# Reading a nanobody interface on a bacterial DNA repair protein

The target was a bacterial methylated-DNA--[protein]-cysteine S-methyltransferase: MKEKSPTAERSPRWQAIYEVVARIPYGRVATYGQVAALAGYPGRARQVGYALAGMPEDLDLPWHRVINAQGEVSPRTWTKIHEFQQVLLEREGIVFKGVRLDLKCYRWEPEDS

The starting binder was a nanobody (VHH): EVQLVESGGGLVQPGGSLTLSCAASGFSVRSATMAWYRQAPGKKRELVAGILRRGEKIYMDSVKGRFTISRDNAKNSVYLQMNSLRAEDTAVYYCARIVLLLGVESDKEDSWGQGTLVTVSS

Predicted complex (target, then binder):
């Protein structure tokens, strides 16, 4: 059975993730784990990746500001998205050393904790 | 099934222009990151230009100002307008859908067309 695209899916979990991602400021980044925790789902970092991959057509989120825990735009054999992500972050003024940025300098620190 | 079909390649003289087209099926180009890559003989495949959901466009420095990427959501197609062509632009050009799967394992992977040859020769 082939499911139709989930682009219209509005589950509370995915909605919460999208709302967090939308808040990441220009020139700042958040890790997958950070996004998951802020959305109310600590330990669910993988769900952030799936939610961004399934993002509804009517959402226009700064997915490029979500990075791994090492501060990397990690290369993968099955996708070249890391090349786009790095270019977009560099245009926002973020400096990379290789594929890694300094999370101490660029990690988003929301006002309310 | 996802399919990408490039067209518009050919032989052109230096300084000339070509428009490459990429017809997509099996997904909406509106909801995807789309890109043009190229591969010259003996070289690695390299990013040329990309276009994101927001319509933001990315160009590598070697083509900036000469190439323009665009998207027609109604025709489910992506285009690469190439102007001021140079011998070093000679390559097979590939249209790609780039999947957004950061930090997860999945059976999804980037999708690639078969390519269209662009030859710039005097």

Residues are numbered sequentially along each chain, without an antibody numbering scheme. The site centred on a target loop containing Trp78, Thr79 and Lys80, and on the following helix, which carried Ile81, Phe84, Val87, Leu88 and Arg91. The nanobody's third binding loop, CDR3, ran along the target loop and reached across to the target's Tyr32, Tyr50 and Trp63. CDR1, CDR2 and part of the framework gathered around target Phe84.

All the complexes described here were computer models, so their binding outcomes were predicted rather than measured. Each mutant carried one replacement and was compared with its parent, the best design up to that point.

## CDR2 and CDR1 along the helix

Lys57→Thr, in CDR2, was predicted to diminish binding. The lysine had made a hydrogen bond to target Arg91 through its backbone. Threonine has the same backbone groups, though its branched side chain can favor a different local shape. The mutant could not be placed reliably on the target, so the cause remained uncertain.

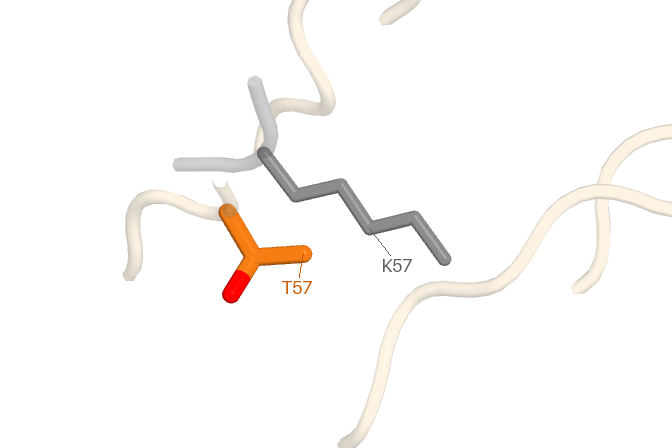
Lys57→Thr, with the old side chain gray and the new one orange; target residues are blue in the close-ups, but none lay near enough to draw here. Only one of the repeated predictions is pictured each time, with dashes for its possible hydrogen bonds; the text goes by what most predictions agree on, which may be fewer bonds.

With Ala35→Asn, in CDR1, the modelled interaction got weaker. The small alanine had only grazed target Phe84. A larger, polar amide may have been hard to accommodate beside that aromatic ring, but the mutant's modelled position was too uncertain to confirm this.

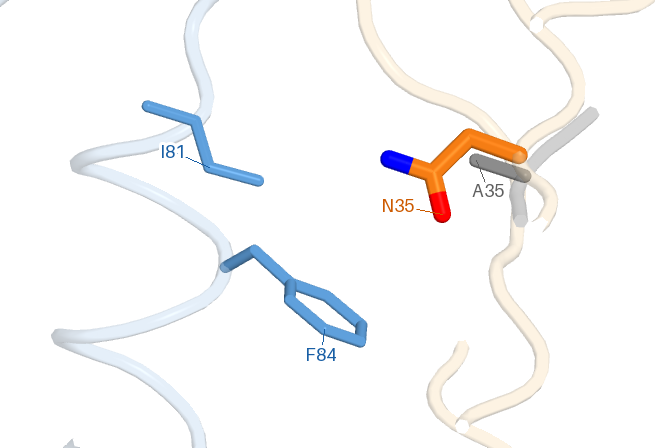
Ala35→Asn beside target Ile81 and Phe84.

## CDR3 against the Trp78 loop

The CDR3 replacement Glu109→Ile weakened predicted binding. Glutamate had rested against target Trp78, and its flexible chain may have suited that spot better than a stiffer, wholly nonpolar one. No dependable arrangement emerged for the mutant, leaving isoleucine's contacts unknown.

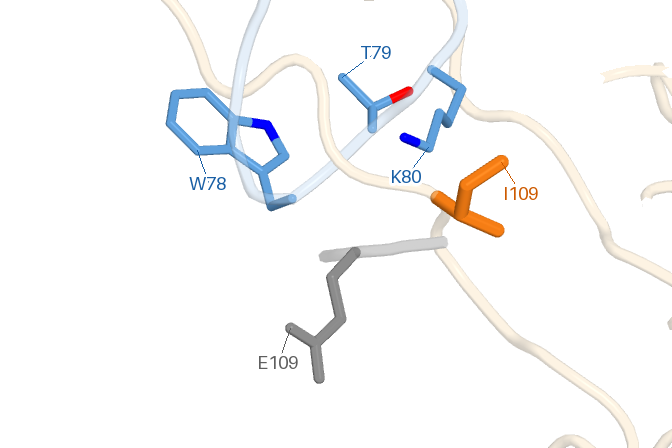
Glu109→Ile, laid onto the parent's pose, with target Trp78, Thr79 and Lys80.

Next door, Asp110→Thr was expected to diminish binding. Aspartate had been closely tied to the target loop, pairing backbone to backbone with Trp78, touching and hydrogen bonding to Thr79, and hydrogen bonding to the Lys80 backbone. Threonine's hydroxyl probably could not stand in for the carboxylate, although the mutant complex was too doubtful to show which bonds survived. The starting design remained the parent.

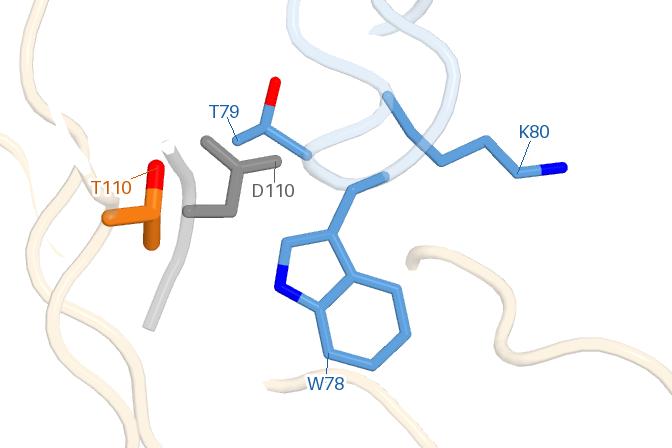
Asp110→Thr alongside the target's Trp78, Thr79 and Lys80.

## CDR2 beside Asp60

Arg54→Asn, in CDR2, made the modelled interaction much stronger. Arginine had formed a salt bridge with target Asp60, and asparagine stayed against the same residue with a hydrogen bond instead. In CDR3, Leu102 gained contact with target Trp63, while Leu100 lost contact with target Leu52.

A salt bridge is not automatically worth more than a neutral hydrogen bond, since holding a long, charged side chain in place costs both mobility and contact with water. The shorter amide may have met Asp60 more cheaply and let the loops settle differently. This mutant became the parent.

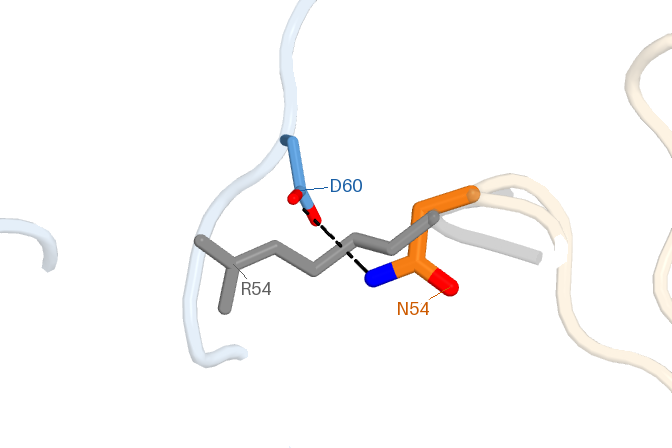
Arg54→Asn next to target Asp60.

## Around Phe84 and the neighboring loop

In CDR1, Thr33→Ile was predicted to boost binding. Both residues lay against target Phe84, and the mutant added a hydrogen bond from the backbone of binder Gly103 to target Tyr32. Isoleucine branches at the same point as threonine but has hydrocarbon in place of the hydroxyl, which plausibly made it a better neighbor for the ring. It was carried forward with Asn54.

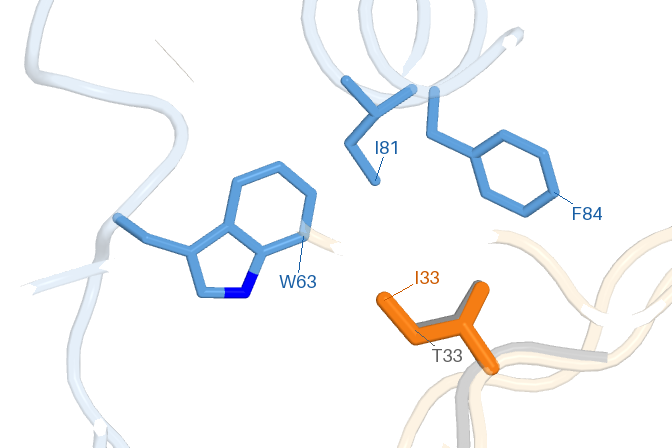
Thr33→Ile with target Trp63, Ile81 and Phe84.

The computed interaction grew stronger with Val99→Leu, in CDR3. Before and after, this position made a hydrogen bond to target Thr79 through its backbone, so its own contacts did not explain the gain. Binder Leu102 did pick up contact with target Gln85, suggesting an indirect effect on the shape of the loop. Leu99 joined Ile33 and Asn54 in the parent.

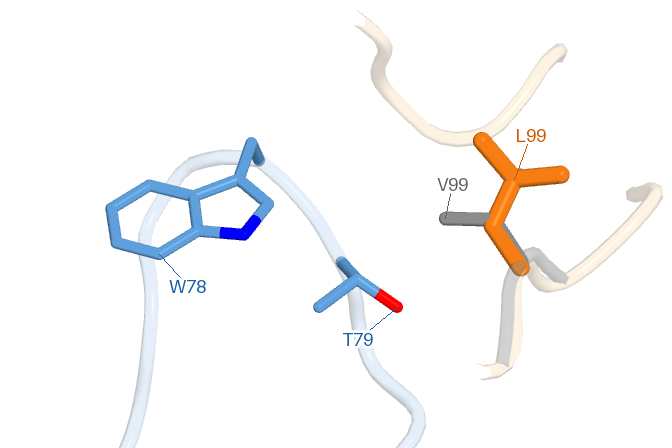
Val99→Leu near target Trp78 and Thr79.

Leu52→Pro, in the binder's CDR2, lowered predicted affinity. In the parent, this leucine lay against target Phe84 and Leu88, whereas proline kept no consistent contact with the target. The hydrogen bond from binder Asn54 to target Asp60 also disappeared, as did the packing of binder Tyr37 against target Glu83 and of binder Leu102 against target Gln85. Proline is shorter and constrains the backbone, so it probably both removed useful nonpolar surface and disturbed the loop.

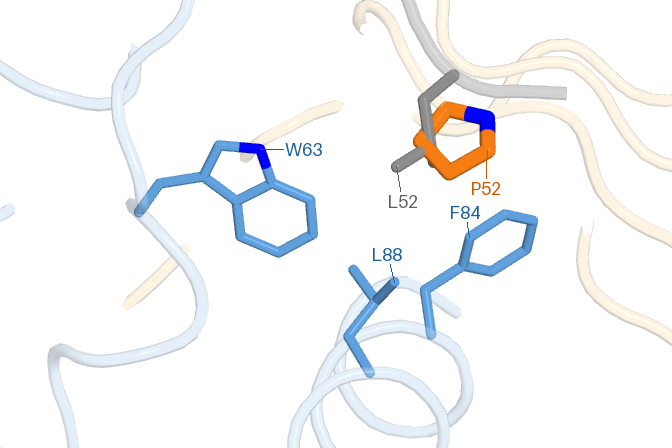
Binder Leu52→Pro with target Trp63, Phe84 and Leu88.

Back in CDR1, Ile33→Trp gave a weaker modelled interaction. Tryptophan retained isoleucine's contact with target Phe84 and also reached target Met55 and Trp63, so the contacts alone did not account for the decline. The bulky ring may have crowded the space. Taken with the threonine comparison, this suggested a preference for a medium-sized nonpolar side chain, and Ile33 stayed.

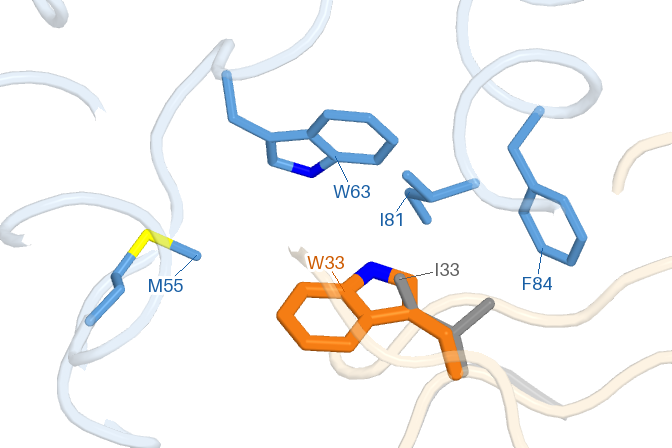
Ile33→Trp among target Met55, Trp63, Ile81 and Phe84.

## The middle of CDR3

Leu101→Tyr was predicted to diminish binding. Leucine had leaned on target Trp78, while tyrosine met target Ala53 instead. Exchanging a broad aromatic partner for alanine's small methyl group probably gave poorer packing.

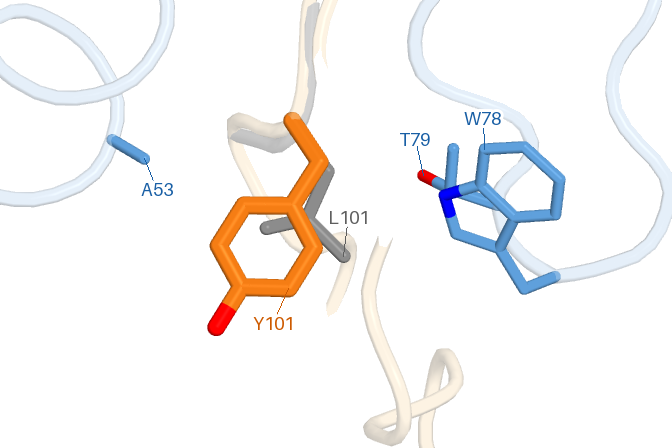
Leu101→Tyr with target Ala53, Trp78 and Thr79.

One position earlier, Leu100→Val weakened the computed interaction. Leucine had spanned target Trp63 and Ile81, but valine, a carbon shorter, kept only Trp63. Binder Arg53 also lost its hydrogen bond to the backbone of target Met55. New contacts from binder Ile33 to target Trp63 and from binder Ile58 to target Leu88 apparently did not compensate. Reach seemed to matter here as well as nonpolar character.

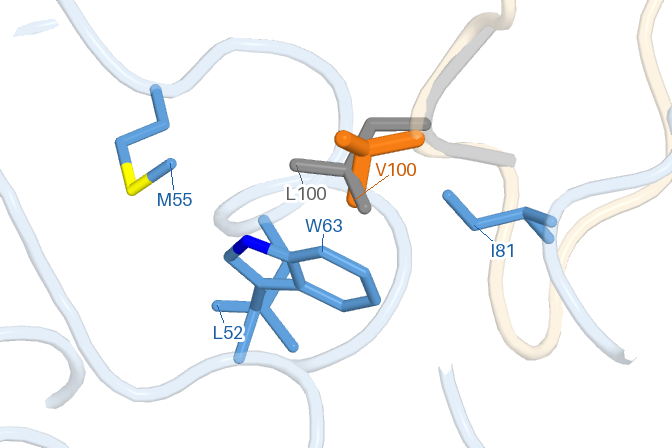
Leu100→Val among target Leu52, Met55, Trp63 and Ile81.

With Leu100→Pro, predicted binding fell sharply. Proline touched target Met55 and Trp63 but gave up Ile81, and the nanobody shifted on the target. Binder Ala35 left target Phe84, and framework Tyr37 lost both its packing and its hydrogen bond with target Glu83.

In the shifted arrangement, binder Ile33 met target Trp63, binder Leu47 met target Val87, and binder Arg53 formed a hydrogen bond to the backbone of target Leu59. Proline likely added a backbone distortion to the loss of reach seen with valine, at a cost these contacts could not repay.

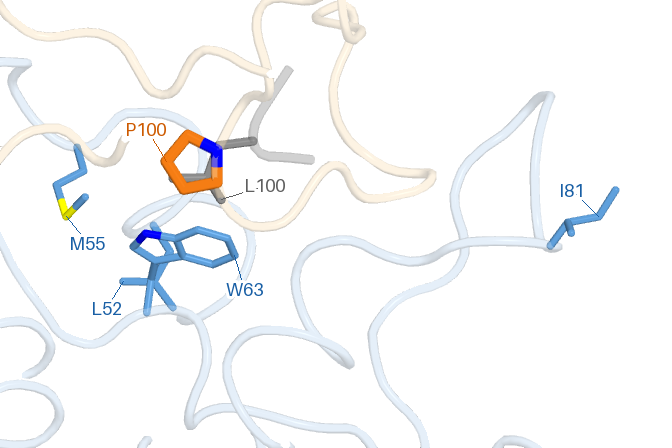
Leu100→Pro with the target's Leu52, Met55, Trp63 and Ile81.

The modelled interaction got weaker with Leu101→Asn. Where leucine had sat firmly against target Trp78, asparagine only brushed that residue and target Ala53, Thr79 and Ile81. The backbone of binder Leu102 did gain a hydrogen bond to target Tyr32. Both tyrosine and asparagine had given up close packing against Trp78, which pointed to that contact as leucine's likely contribution.

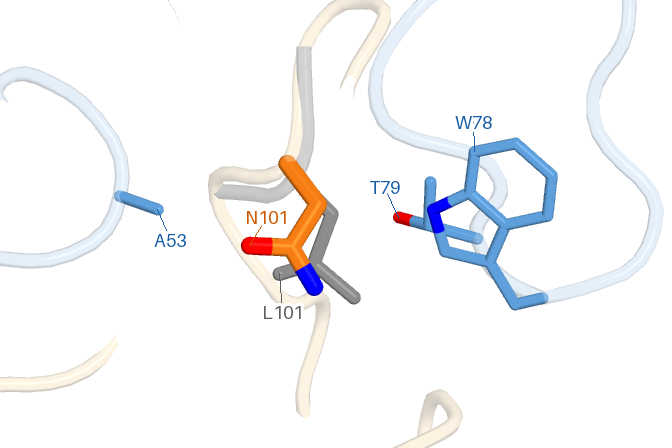
Leu101→Asn near target Ala53, Trp78 and Thr79.

Val104→Ile left predicted binding essentially unchanged. Either side chain rested on target Gly49 and Tyr50, and the extra carbon found no new partner. The position appeared to tolerate this small increase in size without benefiting from it, and the parent kept valine.

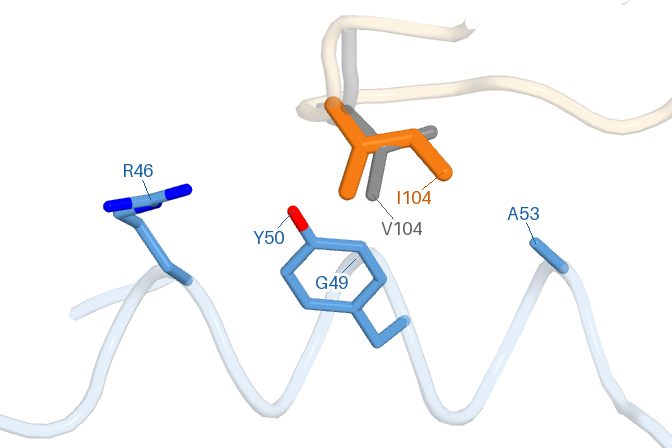
Val104→Ile beside target Arg46, Gly49, Tyr50 and Ala53.

Leu100→Asn was expected to diminish binding greatly. Asparagine lost leucine's contact with target Trp63 and only skimmed Ile81. The nanobody moved, and as with proline, binder Ala35 and Tyr37 lost their respective contacts with target Phe84 and Glu83. Binder Leu101 now lay against target Trp63, binder Leu102 against target Tyr32, and binder Ile58 against target Leu88.

Asparagine resembles leucine in outline, but its amide is costly to bury without hydrogen bond partners. Together, valine, proline and asparagine suggested that this position needed a nonpolar side chain long enough to bridge Trp63 and Ile81.

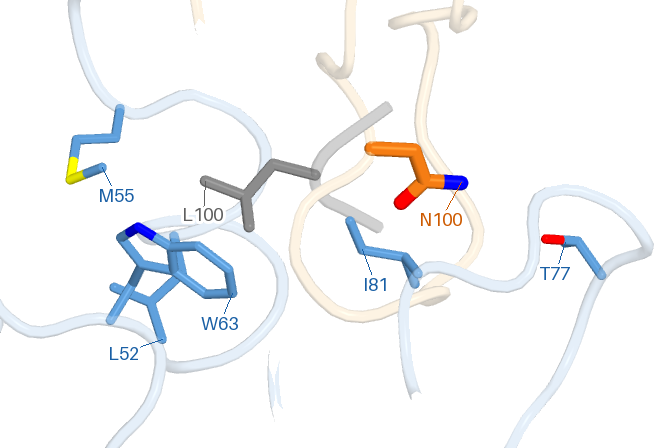
Leu100→Asn with target Leu52, Met55, Trp63, Thr77 and Ile81.

## CDR2 near Val87

Ile58→Tyr, in CDR2, made the modelled interaction weaker. Isoleucine had touched target Phe84 and Val87. Tyrosine kept Val87 but traded Phe84 for Arg91, farther along the helix. Packing was also lost between binder Tyr37 and target Glu83, and between binder Leu102 and target Gln85. The longer aromatic side chain may have been unable to tuck in beside Phe84.

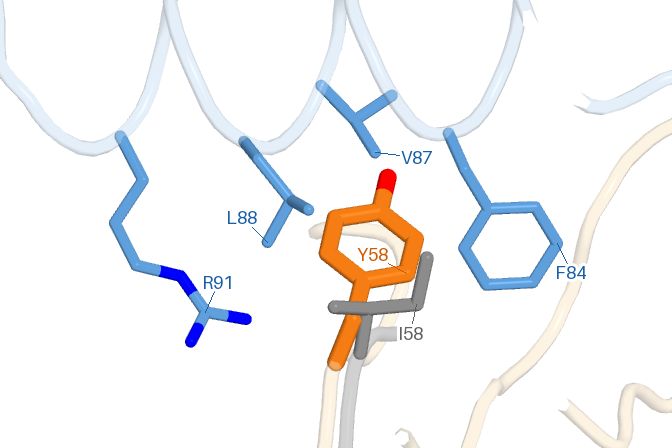
Ile58→Tyr alongside target Phe84, Val87, Leu88 and Arg91.

## What this target wants from a binder

The best design combined Thr33→Ile, Arg54→Asn and Val99→Leu, and its predicted binding was much stronger than that of the starting nanobody.

Its sequence was: EVQLVESGGGLVQPGGSLTLSCAASGFSVRSAIMAWYRQAPGKKRELVAGILRNGEKIYMDSVKGRFTISRDNAKNSVYLQMNSLRAEDTAVYYCARILLLLGVESDKEDSWGQGTLVTVSS

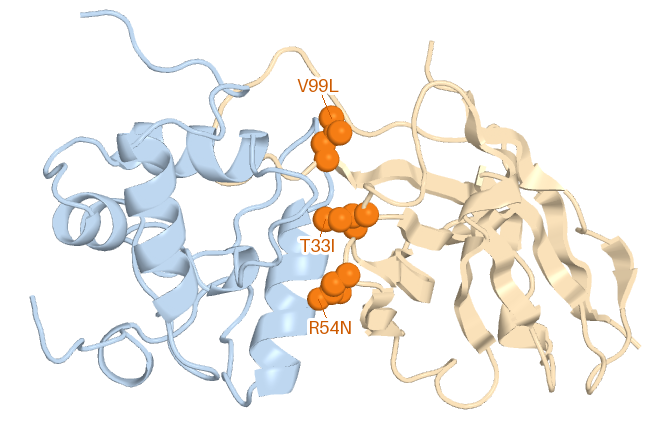
The whole final complex, with the target pale blue, the binder pale orange and the side chains that differ from the start shown as orange spheres.

The predictions favored medium-sized aliphatic side chains against the target's Trp63, Ile81 and Phe84. On the binder, that meant Ile33, Leu52 and Ile58 around Phe84, with a small alanine at 35, and Leu100 bridging Trp63 and Ile81. Leucine was also preferred at 101, against target Trp78, and at 99, where its benefit seemed indirect. Position 104 accepted valine or isoleucine.

Around this nonpolar centre, the models favored specific polar partners, most clearly a short, neutral Asn54 for target Asp60. They also favored keeping binder Glu109 and Asp110 along the Trp78 loop and binder Lys57 near Arg91, though the reasons there were less certain.

The predictions argued against large aromatics at binder positions 33, 58 and 101, proline at 52 and 100, and asparagine at 35, 100 and 101. The steepest predicted losses came from proline or asparagine at position 100, where a single replacement shifted the nanobody on its target.